The binder, a nanobody, covers a patch of holo-[acyl-carrier-protein] synthase from Bacillota where several helices meet neighbouring loops. Aromatic and aliphatic side chains lie among charged ones on this surface. All structures and binding outcomes here are computed predictions, with no measured affinities behind them.

Target sequence: MYKIGVDMTTVSRIEKSSEKPNFLAHVFTQRELDAFYHRDKPKFASLAANFAAKEAFSKALGTGIRAFGFNDVEILRDELGAPYFNFYGKAAEIVSLGGYSAQVSLSHEGDTAIAMVLLEKTKNIINL

Starting nanobody: EVQLVESGGGLVQAGGSLRLSCVASGITISNHENAWYRQPPGNERDWVATIDGDTTIYADSVKGRFTVSRDNAKNTLYLQMNSLEPEDTATYYCWDKEEFIWGQGTLVTVSS

Computed backbone of the complex, before any changes:
Amino acid sequence: MYKIGVDMTTVSRIEKSSEKPNFLAHVFTQRELDAFYHRDKPKFASLAANFAAKEAFSKALGTGIRAFGFNDVEILRDELGAPYFNFYGKAAEIVSLGGYSAQVSLSHEGDTAIAMVLLEKTKNIINL
Amino acid sequence: EVQLVESGGGLVQAGGSLRLSCVASGITISNHENAWYRQPPGNERDWVATIDGDTTIYADSVKGRFTVSRDNAKNTLYLQMNSLEPEDTATYYCWDKEEFIWGQGTLVTVSS
Repeated sequence: MYKIGVDMTTVSRIEKSSEKPNFLAHVFTQRELDAFYHRDKPKFASLAANFAAKEAFSKALGTGIRAFGFNDVEILRDELGAPYFNFYGKAAEIVSLGGYSAQVSLSHEGDTAIAMVLLEKTKNIINL
Repeated sequence: EVQLVESGGGLVQAGGSLRLSCVASGITISNHENAWYRQPPGNERDWVATIDGDTTIYADSVKGRFTVSRDNAKNTLYLQMNSLEPEDTATYYCWDKEEFIWGQGTLVTVSS
């Protein structure tokens, strides 16, 4: 069984909000910030894509709105630059109990970042 | 200036009630996704409740005890908290998804 979620995020709105103290730390994990901060400023297109991925994951679960902490869902890049999830807290519990594997694809153009999340539910939950 | 300002926090005994308010200025929140989060001492900020249009959803730990609502005429988000437990002790923050902003927080302390 497959579930799909899609979300779009405005890059410039995230950049504007980052002017407020601690905004980024409350929305992104430290590893996300470390991965997407280049010496003098954040890579806002990448961070916006990560935020869209967090929202798209929530939509794929079928709630339609966020039901866990922002930092329960972390998106990083592998050696080939492909995005992947790490889950913590409530999000990890949902993924584990639901038997989900999660895939994510990201893109951005101009001031818009988009994420698509695919959840696959395995039949082998009982083999825990 | 766009901002959210929480109020209504304080010290309350277990089993008591509080009503938190979040007043928005510089934006109209009536068509926005709004949420309450809380940050217990020494912990990460946890999701509490979300309101979007007529839809509300709650964290399992507060379901049946807390109610999120909105007064569009006052541009204000509310959190009614009943049957408070010591585990509800936290700084409570409101969130507006569309503007990507947090409020400053209001401290709730629940004593046993």

Residues are numbered sequentially along each chain, not by an antibody scheme. Each candidate makes its swaps on the parent, the best design so far, and is compared with it.

## Candidate 1: K97Y

The binder's K97, in CDR3, lies against target E55 and forms a salt bridge with it. With tyrosine there, predicted binding is reduced, and the model finds no reliable placement for the nanobody. A neutral ring cannot pair with the carboxylate as lysine does, which probably explains the loss.

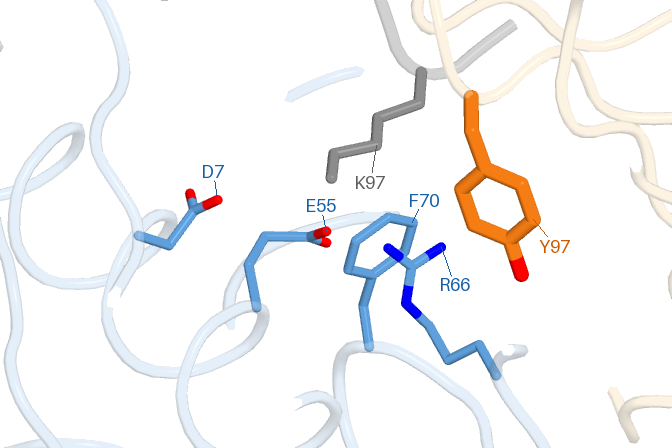
K97Y near target D7, E55, R66 and F70, with the old side chain gray, the new one orange and target residues blue. In every panel, a dashed line is a polar contact in that particular model; some don't hold up in repeat predictions, and the text doesn't count them.

## Candidate 2: K97G

Glycine removes the same lysine side chain that reaches target E55. The modelled interaction gets much weaker, and the binding pose is uncertain. Both replacements give up the positive charge, and glycine probably also sacrifices packing and loosens the loop. K97 stays.

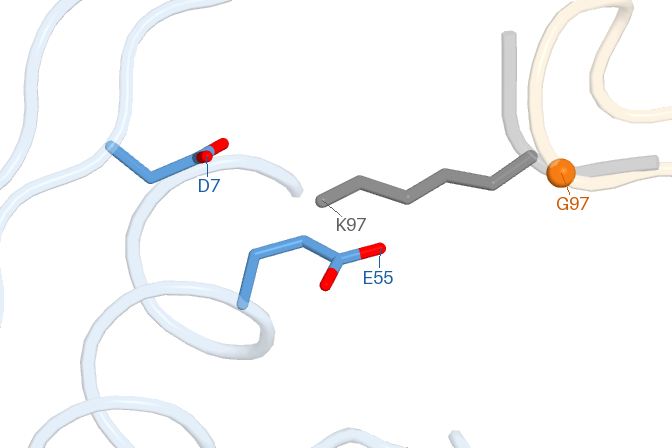
K97G with target D7 and E55.

## Candidate 3: I57W

In CDR2, the binder's I57 rests on target A67, a small loop residue. Tryptophan reduces predicted binding sharply and leaves no trustworthy pose. The indole may be too large for a position so close to the target loop.

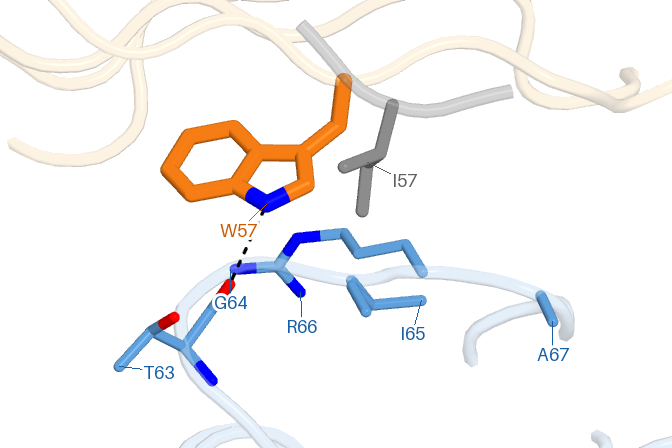
I57W beside the target stretch from T63 to A67.

## Candidate 4: I57F

Phenylalanine now replaces the isoleucine that meets target A67. Predicted binding is reduced, less severely than with tryptophan, and the complex again cannot be placed with confidence. Both rings are hydrophobic, so size or shape is the likelier problem. The parent keeps I57.

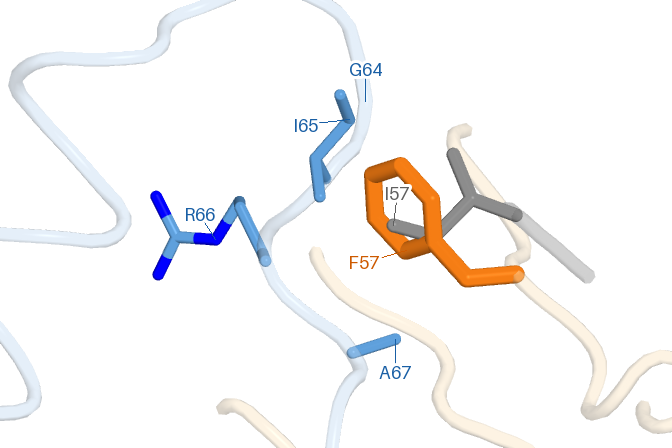
I57F alongside target G64, I65, R66 and A67.

## Candidate 5: W95R and E99N

Both swaps fall in CDR3. The binder's W95 sits against target F23, F51 and F70, while E99 makes a backbone hydrogen bond to target S17. The pair greatly weakens the modelled interaction, and no dependable pose emerges. Putting a charge among three phenylalanines is a plausible cause, though neither swap is tested alone.

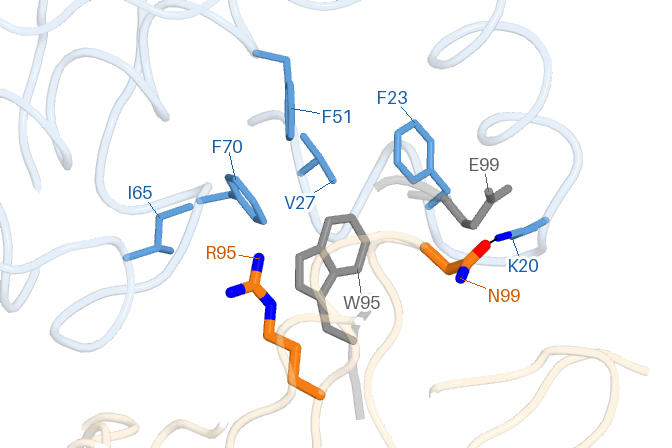
W95R and E99N with target K20, F23, V27, F51, I65 and F70.

## Candidate 6: F100M

The binder's F100, also in CDR3, contacts target T9, R13, I14, F23 and F51, and its backbone hydrogen-bonds to S17. Methionine improves predicted binding. It keeps all of these except the F23 contact, so the gain may come from a flexible hydrophobic chain fitting more comfortably than a rigid ring. This candidate becomes the parent.

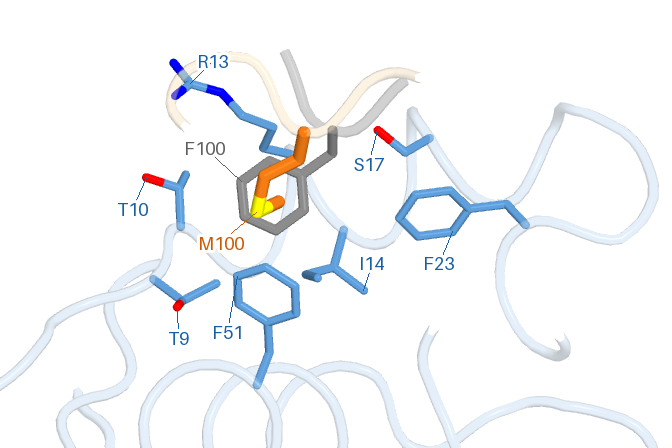
F100M among target T9, T10, R13, I14, S17, F23 and F51.

## Candidate 7: M100Y

Tyrosine replaces the methionine lying against target T9, R13, I14 and F51. The modelled interaction gets weaker. Y100 keeps the S17 backbone bond and its packing, except on T9. Elsewhere, binder E1 gains a salt bridge to target K20, and binder E33 is no longer close to the like-charged target E55, but these apparent benefits do not compensate. The site seems to prefer a flexible chain to either ring, and M100 stays.

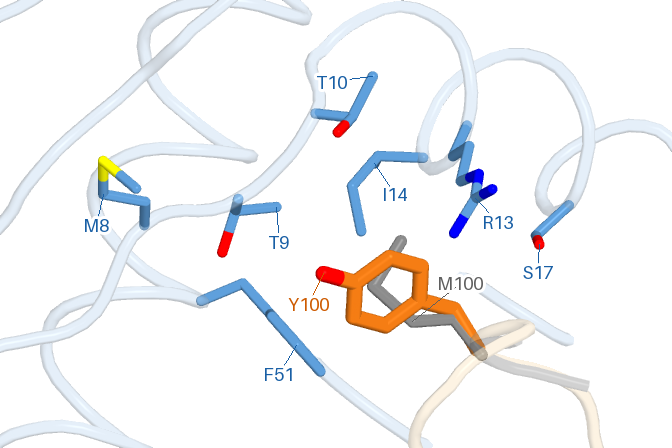
M100Y with target M8, T9, T10, R13, I14, S17 and F51.

## Candidate 8: T56E

The binder's T56, in CDR2, only grazes target I65. With glutamate, predicted binding is essentially unchanged. E56 makes no lasting contact with the target, so its charge probably faces solvent. The swap is not carried forward.

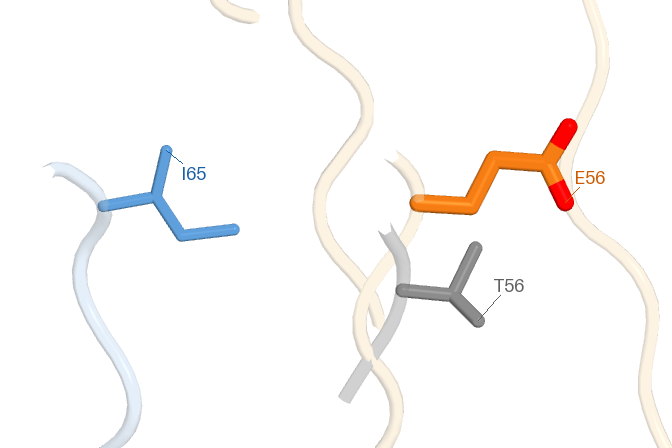
T56E near target I65.

## Candidate 9: E33K and E99Y

The binder's E33, in CDR1, sits near target E55, another negative charge, and E99 just brushes target R13 and S17 in this parent. Predicted binding falls steeply, and the model cannot settle on a pose. Reversing the charge looks helpful on paper, but target R66 is also nearby and might repel a lysine. The tyrosine could equally be responsible.

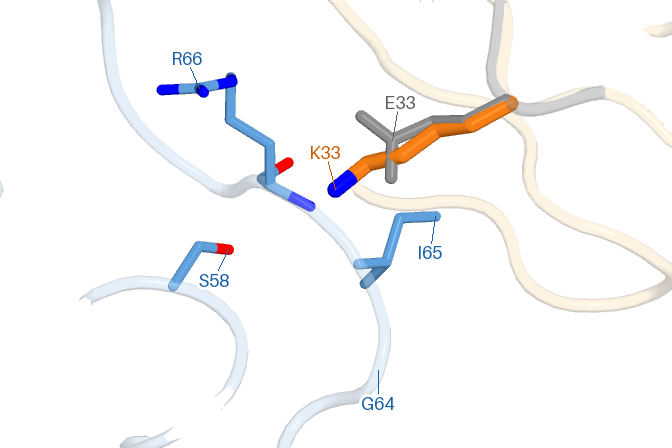
E33K, laid onto the parent's pose, with target S58, G64, I65 and R66.

## Candidate 10: W95L

Leucine replaces the binder tryptophan that lies against target F23, F51 and F70. The modelled interaction becomes far weaker, with no credible pose. This single swap shows that hydrophobic character alone is not enough here, probably because leucine cannot span the aromatic patch as the broad indole does.

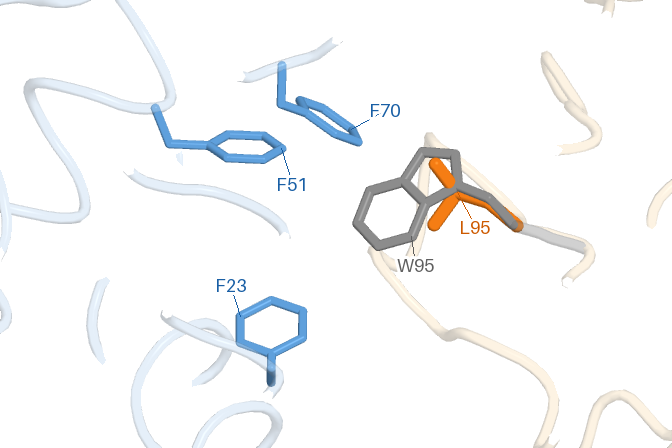
W95L, laid onto the parent's pose, with target F23, F51 and F70.

## Candidate 11: D52S and I57V

In this parent, the binder's CDR2 residues D52 and I57 both rest on target I65. Predicted binding is improved. S52 still meets I65, V57 touches both I65 and A67, and framework Y37 gains contact with target G69. Binder E33 and K97 are no longer near the like charges of target E55 and K59 respectively, while M100 loses target T9.

Smaller side chains, and one less charge beside a hydrophobic residue, may let CDR2 settle against the loop. Neither swap can take the credit alone, and both pass into the new parent.

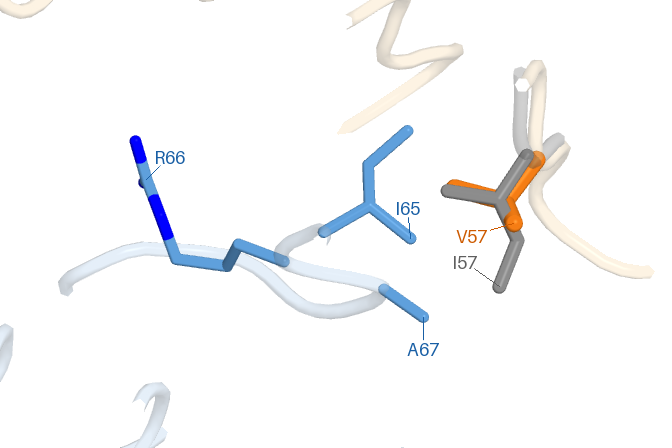
I57V beside target I65, R66 and A67.

## Candidate 12: E33V and S52W

The binder's E33 now forms a salt bridge with target R66, and S52 lies on target I65. Together these swaps cause a large drop in predicted binding. V33 has no stable target contact, although W52 still reaches I65. Binder Y37 loses target G69, V57 loses A67, and D60 is no longer near the like-charged E93. The missing salt bridge, the added bulk or both may be responsible.

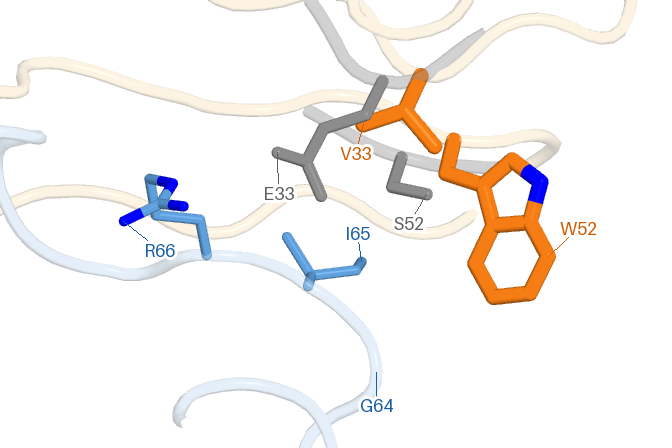
S52W and E33V with target G64, I65 and R66.

## Candidate 13: T50W

The binder's T50, in CDR2, touches target I65 and hydrogen-bonds to the backbone of R66. Tryptophan makes the modelled interaction much weaker. W50 and framework W47 now lean on R66, but the hydrogen bond and the I65 contact are gone. Binder Y37, W47 and S52 also lose target G69, F68 and I65 respectively. The large ring appears to disturb the fit along the whole loop.

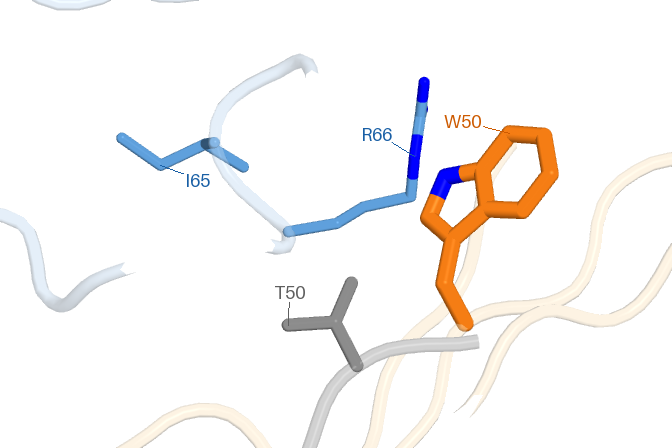
T50W next to target I65 and R66.

## Candidate 14: E98R

The binder's E98, in CDR3, makes a backbone hydrogen bond to target R13. Arginine improves predicted binding and keeps that bond. In the framework, R45 gains a hydrogen bond to the backbone of target A25 and Y93 meets target H26, while in CDR3, K97 comes near the like-charged target R66. The new side chain has no evident partner, so the benefit may be indirect, through a small shift in how the nanobody sits. This candidate becomes the parent.

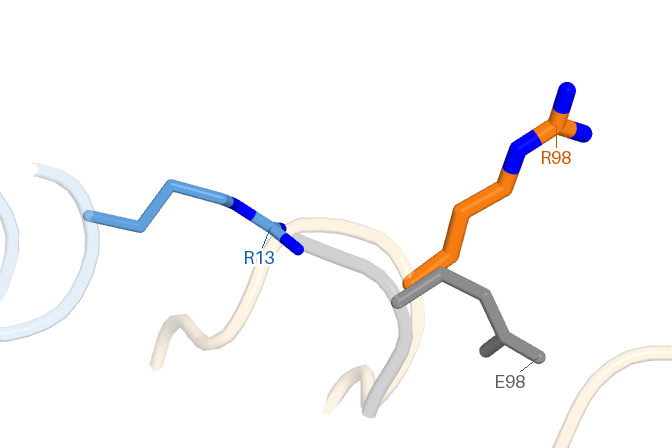
E98R with target R13.

## Candidate 15: S30A

The binder's S30, in CDR1, has no persistent contact with the target. With alanine, predicted binding is reduced. A30 makes no steady contact either, and the only other change is that binder K97 is no longer close to target R66. The contacts do not explain this result, though serine might help shape CDR1. S30 stays.

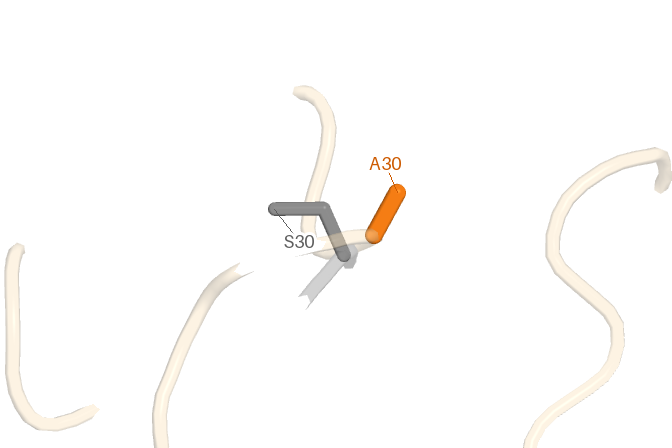
S30A, with no target residue close enough to be drawn.

## Candidate 16: W95F and M100D

In this parent, binder W95 lies on target F23 and F70. M100 contacts target R13, I14, F23 and F51, with its backbone bonded to S17. Predicted binding is greatly reduced, and the pose becomes unreliable. A smaller ring may underfill one site while aspartate buries a charge in the other, but their effects cannot be separated.

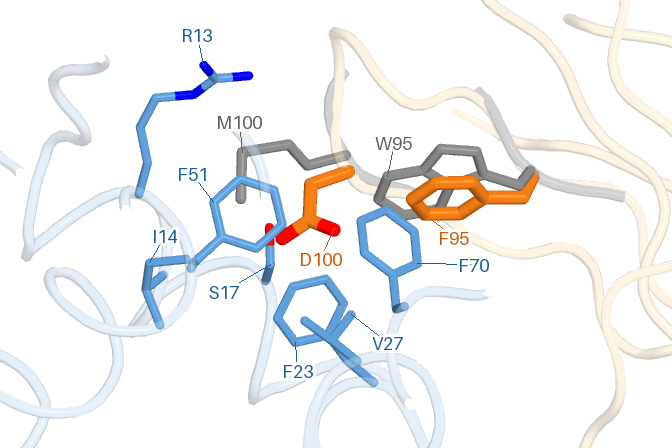
M100D and W95F, laid onto the parent's pose, with target R13, I14, S17, F23, V27, F51 and F70.

## Candidate 17: T56I

Isoleucine replaces the binder threonine that skims target I65. The modelled interaction stays about the same, and I56 makes only the same marginal contact. Since neither a charged nor a hydrophobic residue matters much here, the position probably lies at the rim of the interface. The parent keeps T56.

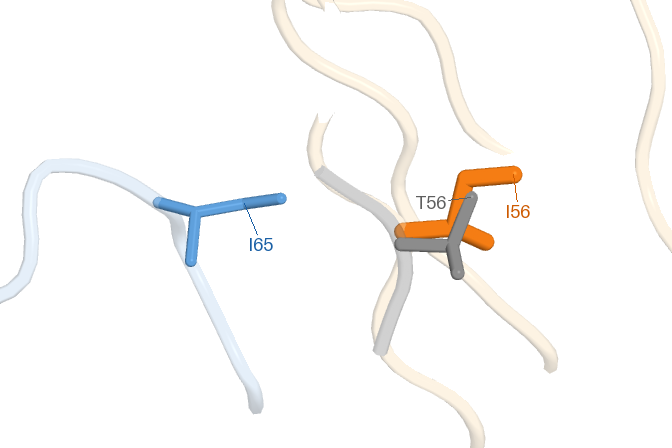
T56I near target I65.

## The resulting design

The best design is candidate 14, which carries D52S, I57V, E98R and F100M. Its predicted binding is far better than that of the starting nanobody, although confidence in the modelled interface is only moderate.

Final sequence: EVQLVESGGGLVQAGGSLRLSCVASGITISNHENAWYRQPPGNERDWVATISGDTTVYADSVKGRFTVSRDNAKNTLYLQMNSLEPEDTATYYCWDKREMIWGQGTLVTVSS

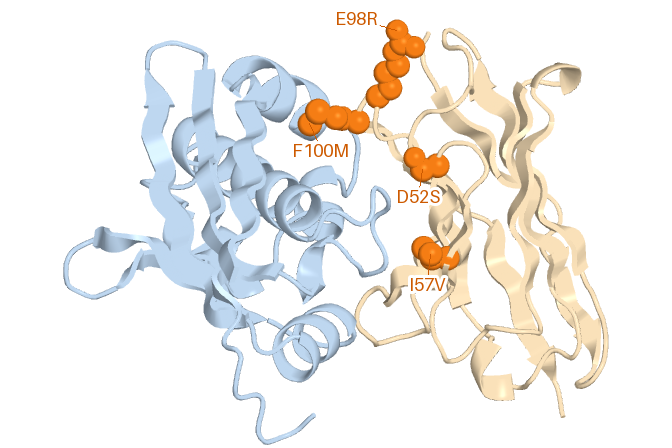
The whole final complex, with the target pale blue, the binder pale orange and side chains that differ from the start as orange spheres.

## What this target wants

The predictions favor broad aromatic cover over target F23 and F70, supplied by binder W95 and the untested W102. Every candidate that replaces W95 has much weaker predicted binding, including leucine alone. At binder position 100, against target R13, I14, F23 and F51, flexible methionine is preferred to phenylalanine or tyrosine.

Along the target loop from I65 to A67, the models favor compact CDR2 side chains: T50 with its hydrogen bond, and S52 with V57. Avoid tryptophan at 50 and aromatic rings at 57. Tryptophan at 52 is also suspect, though tested only in a pair.

Among the binder's charges, the predictions support keeping K97 opposite target E55 and arginine at 98. E33, paired with target R66, looks worth retaining, although it is never changed alone. S30 is preferred to alanine for unclear reasons, while position 56 tolerates both replacements tried.

The binder's framework completes the modelled interface, with Y37 and W47 along target A67 to F70, R45 and Y93 at H26, and D60 paired with K90. These positions are never varied, so their best side chains remain an open question.